Mutating an antibody Fv against ribosomal protein mL53

Our target is the large ribosomal subunit protein mL53 from Chytridiomycetes: MLKYLDKIVVNFAPLSPKSRSARAFMQQLITDGNRVSNPKCNVVINMSDAVPKPFVEAFYTNKATLKLDTETLTAAEIAKDVNRLSKRLQLEEDIAQSG

Our starting binder is this antibody Fv: VH: EVQLVESGGGLVQPGGSLRLSCAASGFTNFDEPMHWVRQAPGKGLEWVASISPFFDRIYYADSVKGRFTISADTSKNTAYLQMNSLRAEDTAVYYCARDGSGRYYNSGRLAYWGQGTLVTVSS VL: DIQMTQSPSSLSASVGDRVTITCRASQSIFNFLAWYQQKPGKAPKLLIYSASSLQSGVPSRFSGSRSGTDFTLTISSLQPEDFATYYCQQNLYTPYTFGQGTKVEIK

The site includes target strand residues F55, E57 and K63 through D69, a loop around P52, and a helical face carrying D81, R84, L85 and R88. Binder residues are marked VH or VL, and unmarked residues belong to the target. Numbering runs sequentially along each chain, without an antibody scheme. Every structure and outcome here comes from computation rather than measurement.

Would VH F54D/VL S28D give us a better binder than we start with? VH F54, in CDR-H2, lies against R84, L85 and R88, and its backbone hydrogen-bonds to R84. VL S28, in CDR-L1, only grazes A50 and P52. No, the prediction is a far worse binder. No reliable pose emerges. Trading a well-packed ring for a small charged group is a plausible cause, even beside two arginines, but we cannot separate the mutations.

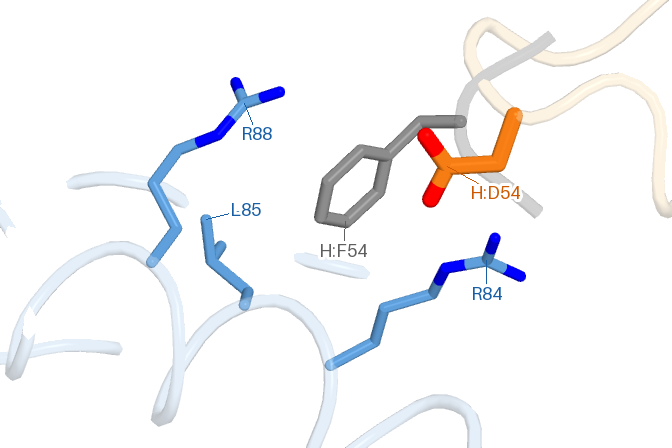
VH F54D is laid onto the earlier pose, with the old side chain gray, the new one orange, and target R84, L85 and R88 blue. Each close-up shows one of several predicted models, with close polar atoms joined by dashes; the text counts only contacts that most of the models share.

Does VH F54Q/VH Y105F strengthen binding? The first mutation replaces that same ring on the helix. VH Y105, in CDR-H3, contacts A64, T65, L66 and L85 and pairs its backbone with those of T65 and K67. No, predicted binding weakens sharply. Both new residues keep their backbone bonds, but VH Q54 loses the helix packing and VH F105 packs only against L66 and L85. New contacts from VH F55 to L85 and VH N106 to K67 apparently cannot compensate.

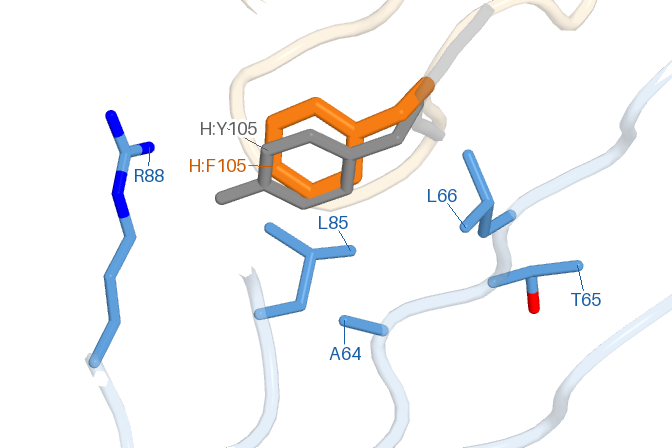
VH Y105F is shown with target A64, T65, L66, L85 and R88.

Can we order VH F54Q/VL Y93I without worrying about losing binding? Besides the ring on the helix, we now replace VL Y93 in CDR-L3, which rests on P52, K53 and F55 and hydrogen-bonds to the K53 backbone. No, binding is expected to drop. VH Q54 contacts only R84 and VL I93 only K53, although VL L92 picks up P52. The smaller side chains probably cover too little of the target.

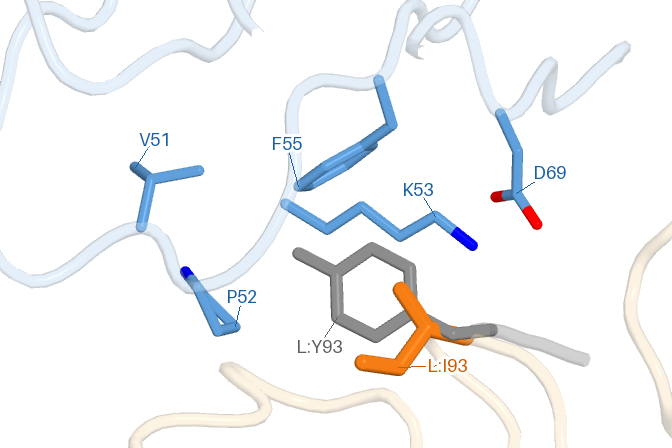
VL Y93I is shown with target P52, K53 and F55.

Would VH R57N/VL F30L make a better binder? VH R57, in CDR-H2, leans on L73 and forms a salt bridge with D81, while VL F30, in CDR-L1, touches V51 and F55. No, it is predicted to be much worse. The complex cannot be placed with confidence. Asparagine is shorter than arginine and neutral, so loss of the salt bridge is a reasonable suspect, though the leucine may contribute.

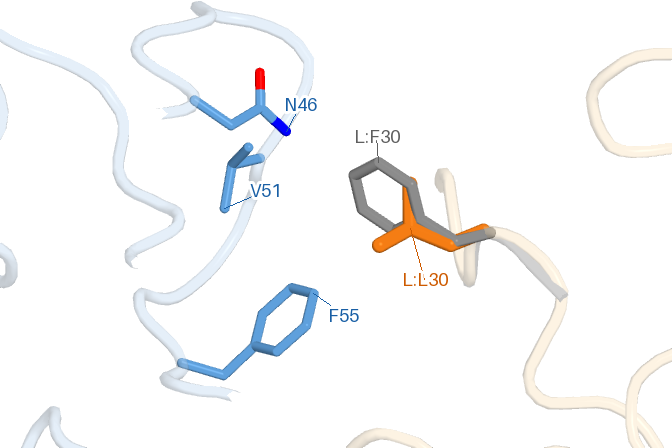
VL F30L is laid onto the earlier pose beside target N46, V51 and F55.

Does VL Y93R/VL T94H bind more strongly than the current lead? VL Y93 covers P52, K53 and F55, and its neighbor VL T94 just brushes K53 and D69. No, computed binding falls steeply. We have no trustworthy pose to read, but an arginine would bring positive charge near K53 while removing the aromatic ring, and either could hurt.

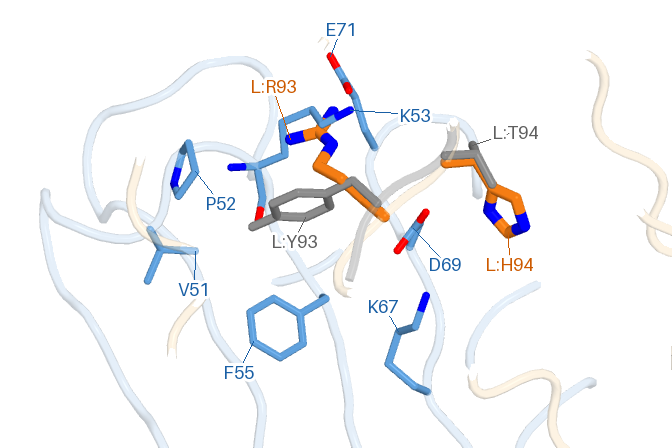
VL Y93R/VL T94H is laid onto the earlier pose near target P52, K53, F55 and D69.

Can we make VH F54H/VH D56E without sacrificing binding? VH F54 sits on R84, L85 and R88, and VH D56 forms a salt bridge with R84. No, a large loss is predicted. Again the pose is uncertain. Histidine keeps a ring but is smaller and more polar, which may suit this patch poorly, and the longer glutamate may misplace its charge.

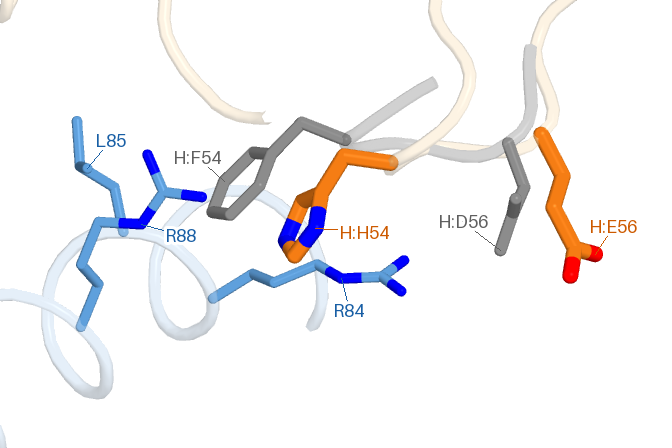
VH F54H/VH D56E is laid onto the earlier pose beside target R84, L85 and R88.

Would VH D56G/VH N106E improve on what we have? VH D56 pairs with R84, while VH N106, in CDR-H3, lightly touches L66, K67 and L68. No, the modelled binder is worse. Neither replacement holds a steady contact with the target. The missing salt bridge could explain this, as could a looser loop with glycine or an unpartnered charge on glutamate.

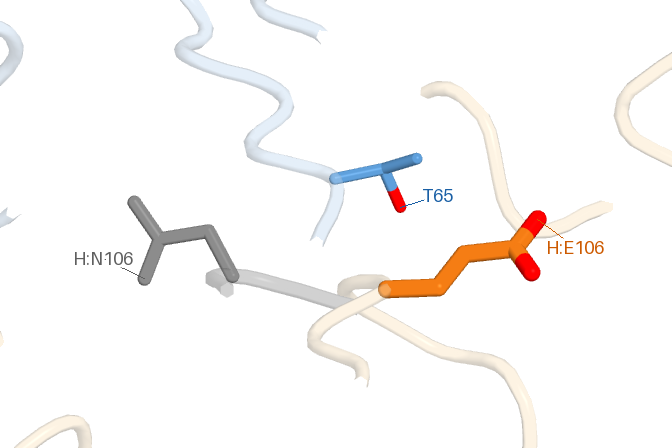
VH N106E is shown near target T65, with the old binder laid onto the new pose.

Does VH R103L/VH Y104F bring stronger binding? In CDR-H3, VH R103 makes a backbone-to-backbone hydrogen bond with T65, and VH Y104 only skims that residue. Yes, stronger binding is predicted, and this design becomes the current lead. VH L103 keeps the backbone pairing and adds packing against A64, while VH F104 remains peripheral. Hydrogen bonds also appear from VH Y105 to R88, and from VH N106 and VL Y96 to K67. Leucine plausibly fits the small nonpolar A64 better and helps the loop settle, although neither mutation is tested alone.

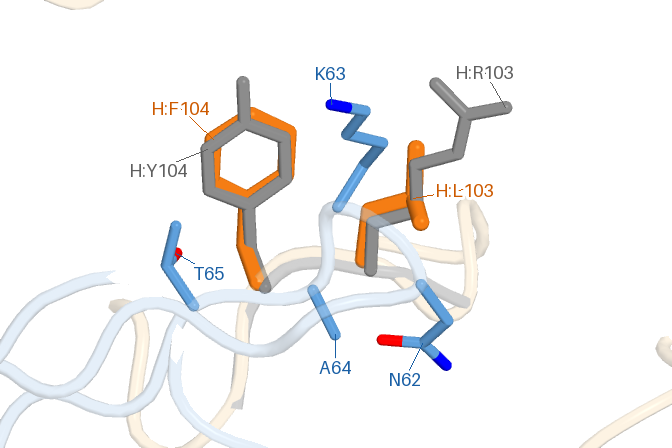
VH R103L/VH Y104F is shown with target N62, K63, A64 and T65.

Can we add VL F30D/VL N31K without losing binding? In the current lead, VL F30 rests against F55, and VL N31 has no consistent partner. Yes, predicted binding improves, and we carry both mutations forward. VL K31 forms a salt bridge with E57. VL D30 still touches F55, though it brings its own negative charge close to E57. The new charge pair probably outweighs that repulsion, but the gain belongs to the two mutations together.

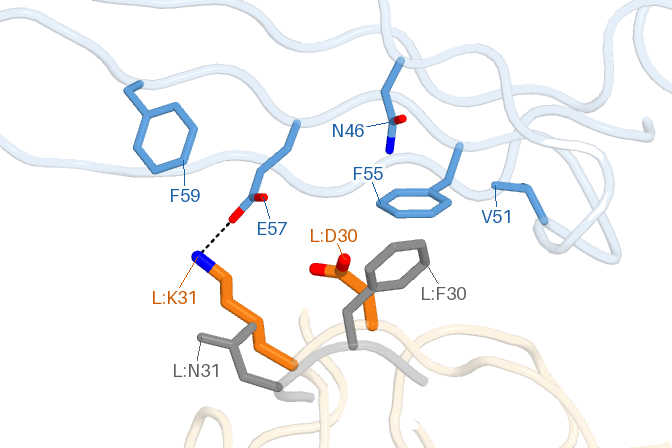
VL F30D/VL N31K is shown with target V51, F55, E57 and F59.

Would VH F54Y/VL Y93W give us a better binder than the current lead? These positions supply the rings against R84, L85 and R88 and against P52, K53 and F55, respectively. No, the prediction is a worse one. VH Y54 preserves the packing and adds a hydrogen bond to the R84 backbone. VL W93 contacts K53 and D69, giving up P52, F55 and the bond to K53, and VL Y96 loses its bond to K67. The contacts point toward the bulky tryptophan, without clearing the tyrosine.

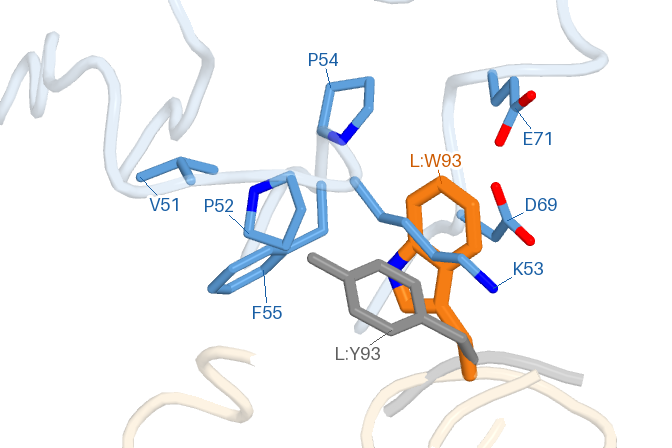
VL Y93W is shown with target P52, K53, F55 and D69.

Does VH D31S/VL L92G tighten binding? VH D31, in CDR-H1, forms a salt bridge with R88. VL L92 nestles against F55 and K67, with a hydrogen bond from its backbone to K67. No, modelled binding becomes far weaker. VH S31 offers R88 only a hydrogen bond, and VL G92 keeps its backbone bond but loses the packing. VH Y105 and VH N106 also lose backbone bonds to K67, suggesting that the disturbance spreads to the grip on the strand.

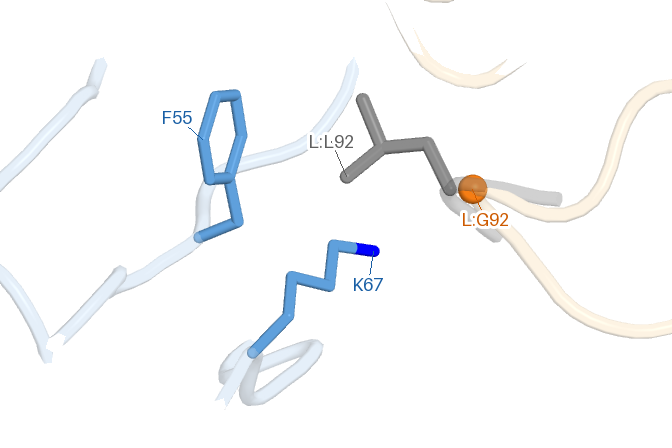
VL L92G is shown with target F55 and K67.

Can we order VL N91T/VL Y93S and keep our binding? VL N91 hydrogen-bonds to K67 through its backbone, and VL Y93 is the ring on P52, K53 and F55. Yes, binding is expected to hold about steady, so the current lead stays. VL T91 retains the backbone bond, VL S93 touches K53 and D69, and VL I2 reaches K53. VL D30 no longer sits close to E57, which may offset the K67 contacts lost by VL L92 and VL Y96. In this combination, at least, the tyrosine is dispensable.

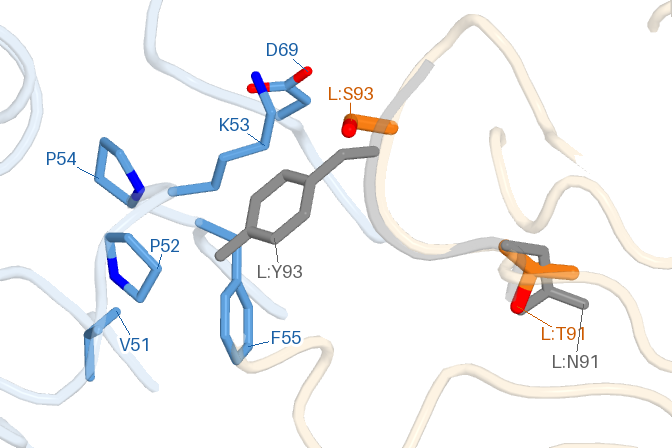
VL N91T/VL Y93S is shown with target P52, K53, F55 and D69.

Would VL S28V/VL D30N be a better binder? VL S28 grazes A50 and P52, while VL D30 touches F55 and lies near the like charge of E57. No, it is computed to be worse. VL V28 remains marginal, and VL N30 keeps the F55 contact without the repulsion. VH L103 loses its packing on A64, but the contacts at the mutated positions do not explain the decline.

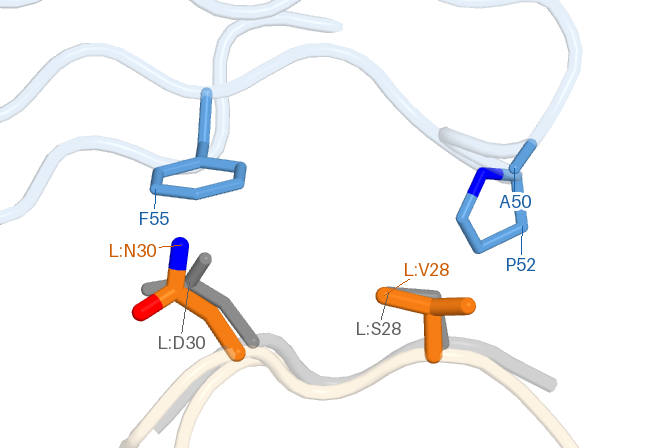
VL S28V/VL D30N is shown with target A50, P52 and F55.

Does VH F55R/VL S28F produce stronger binding? VH F55, in CDR-H2, lies against L66 and D81, and VL S28 is at the fringe by A50 and P52. No, predicted binding roughly matches the current lead, which we keep. VL F28 gains packing on target V51 and F55, whereas VH R55 finds no stable partner. VH F54 loses its R84 hydrogen bond and R88 packing, VH L103 leaves A64, and VH D56 approaches the like charge of D81. A gain on one side may be cancelling losses on the other.

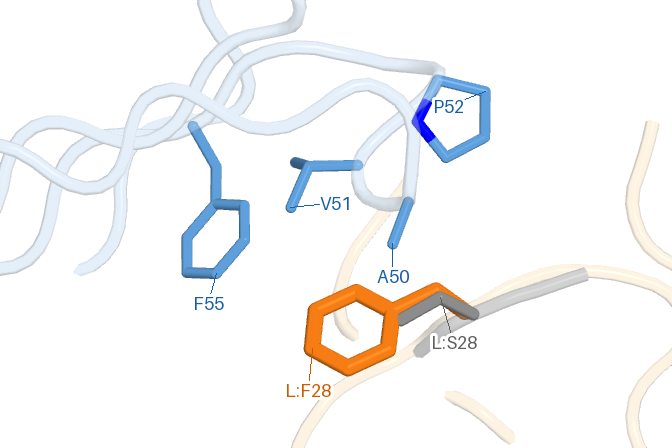
VL S28F is shown with target A50, V51, P52 and F55.

Can we make VH L103V/VL K31R without giving up binding? VH L103 contacts A64 and pairs with the T65 backbone, and VL K31 bridges to E57. Yes, modelled binding stays about level, and the current lead is unchanged. VH V103 keeps the backbone bond and VL R31 keeps the salt bridge. Packing on A64 disappears, as does that of VL F32 on F55, so these contacts may matter less than the preserved bonds.

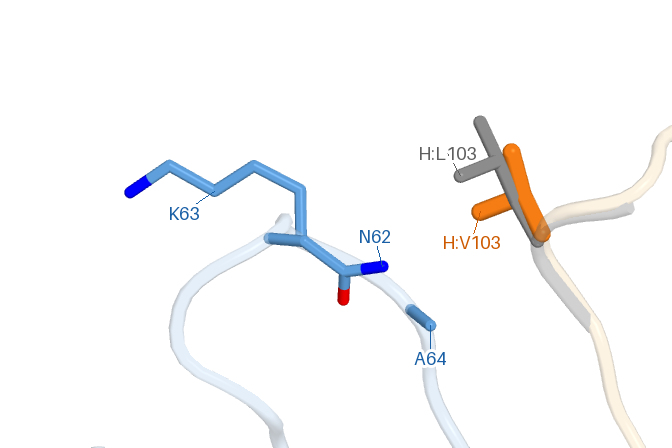
VH L103V is shown with target N62, K63 and A64.

Would VH R57H/VH F104Y get us a better binder? VH R57 spans L73 and forms the salt bridge with D81, while VH F104 scarcely meets T65. No, the predicted binder is worse. VH H57 makes only a hydrogen bond to D81, and VH Y104 stays at the margin. Losing the reach and charge of arginine is the likelier cause, though the restored hydroxyl is not excluded.

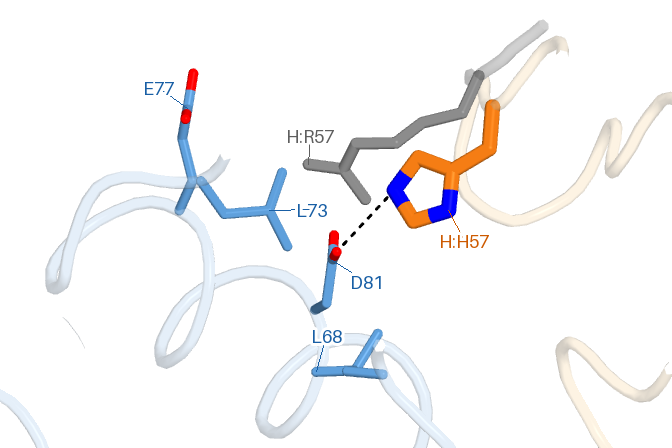
VH R57H is shown with target L68, L73, E77 and D81.

The best design overall carries VH R103L/VH Y104F/VL F30D/VL N31K, has a confidently modelled interface, and is predicted to bind better than the start: VH: EVQLVESGGGLVQPGGSLRLSCAASGFTNFDEPMHWVRQAPGKGLEWVASISPFFDRIYYADSVKGRFTISADTSKNTAYLQMNSLRAEDTAVYYCARDGSGLFYNSGRLAYWGQGTLVTVSS VL: DIQMTQSPSSLSASVGDRVTITCRASQSIDKFLAWYQQKPGKAPKLLIYSASSLQSGVPSRFSGSRSGTDFTLTISSLQPEDFATYYCQQNLYTPYTFGQGTKVEIK

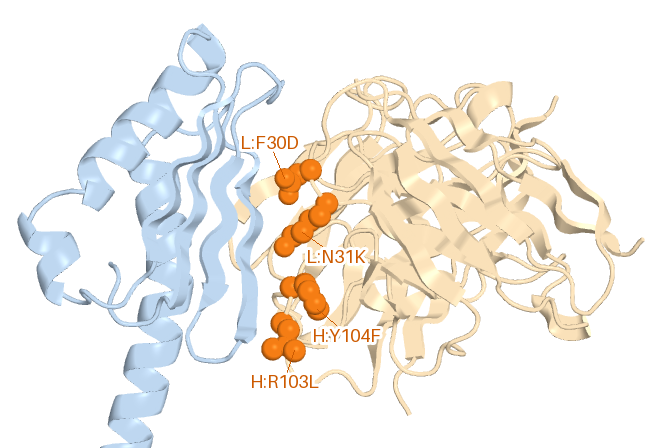
The whole final complex shows the target in pale blue, the binder in pale orange, and the side chains that differ from the start as orange spheres.

So what does this target want? On the helix, the predictions favor phenylalanine at VH 54, flanked by complementary charges: VH D31 for R88 and VH R57 for D81. Along the strand, they favor backbone pairing from VH 103 and VH Y105, with a nonpolar side chain such as leucine at VH 103. Around target F55 and E57, they favor the packing of VL L92 and a positive residue at VL 31, with lysine alongside VL D30 in the best design.

The predictions argue against polar replacements at VH 54, removing the charges at VH 31, 56 or 57, and stripping VL 92 to glycine. At VL 93, designs with isoleucine, arginine or tryptophan fare worse than those with tyrosine, while one with serine holds level. Because the mutations come in pairs, each preference for a single position remains an inference.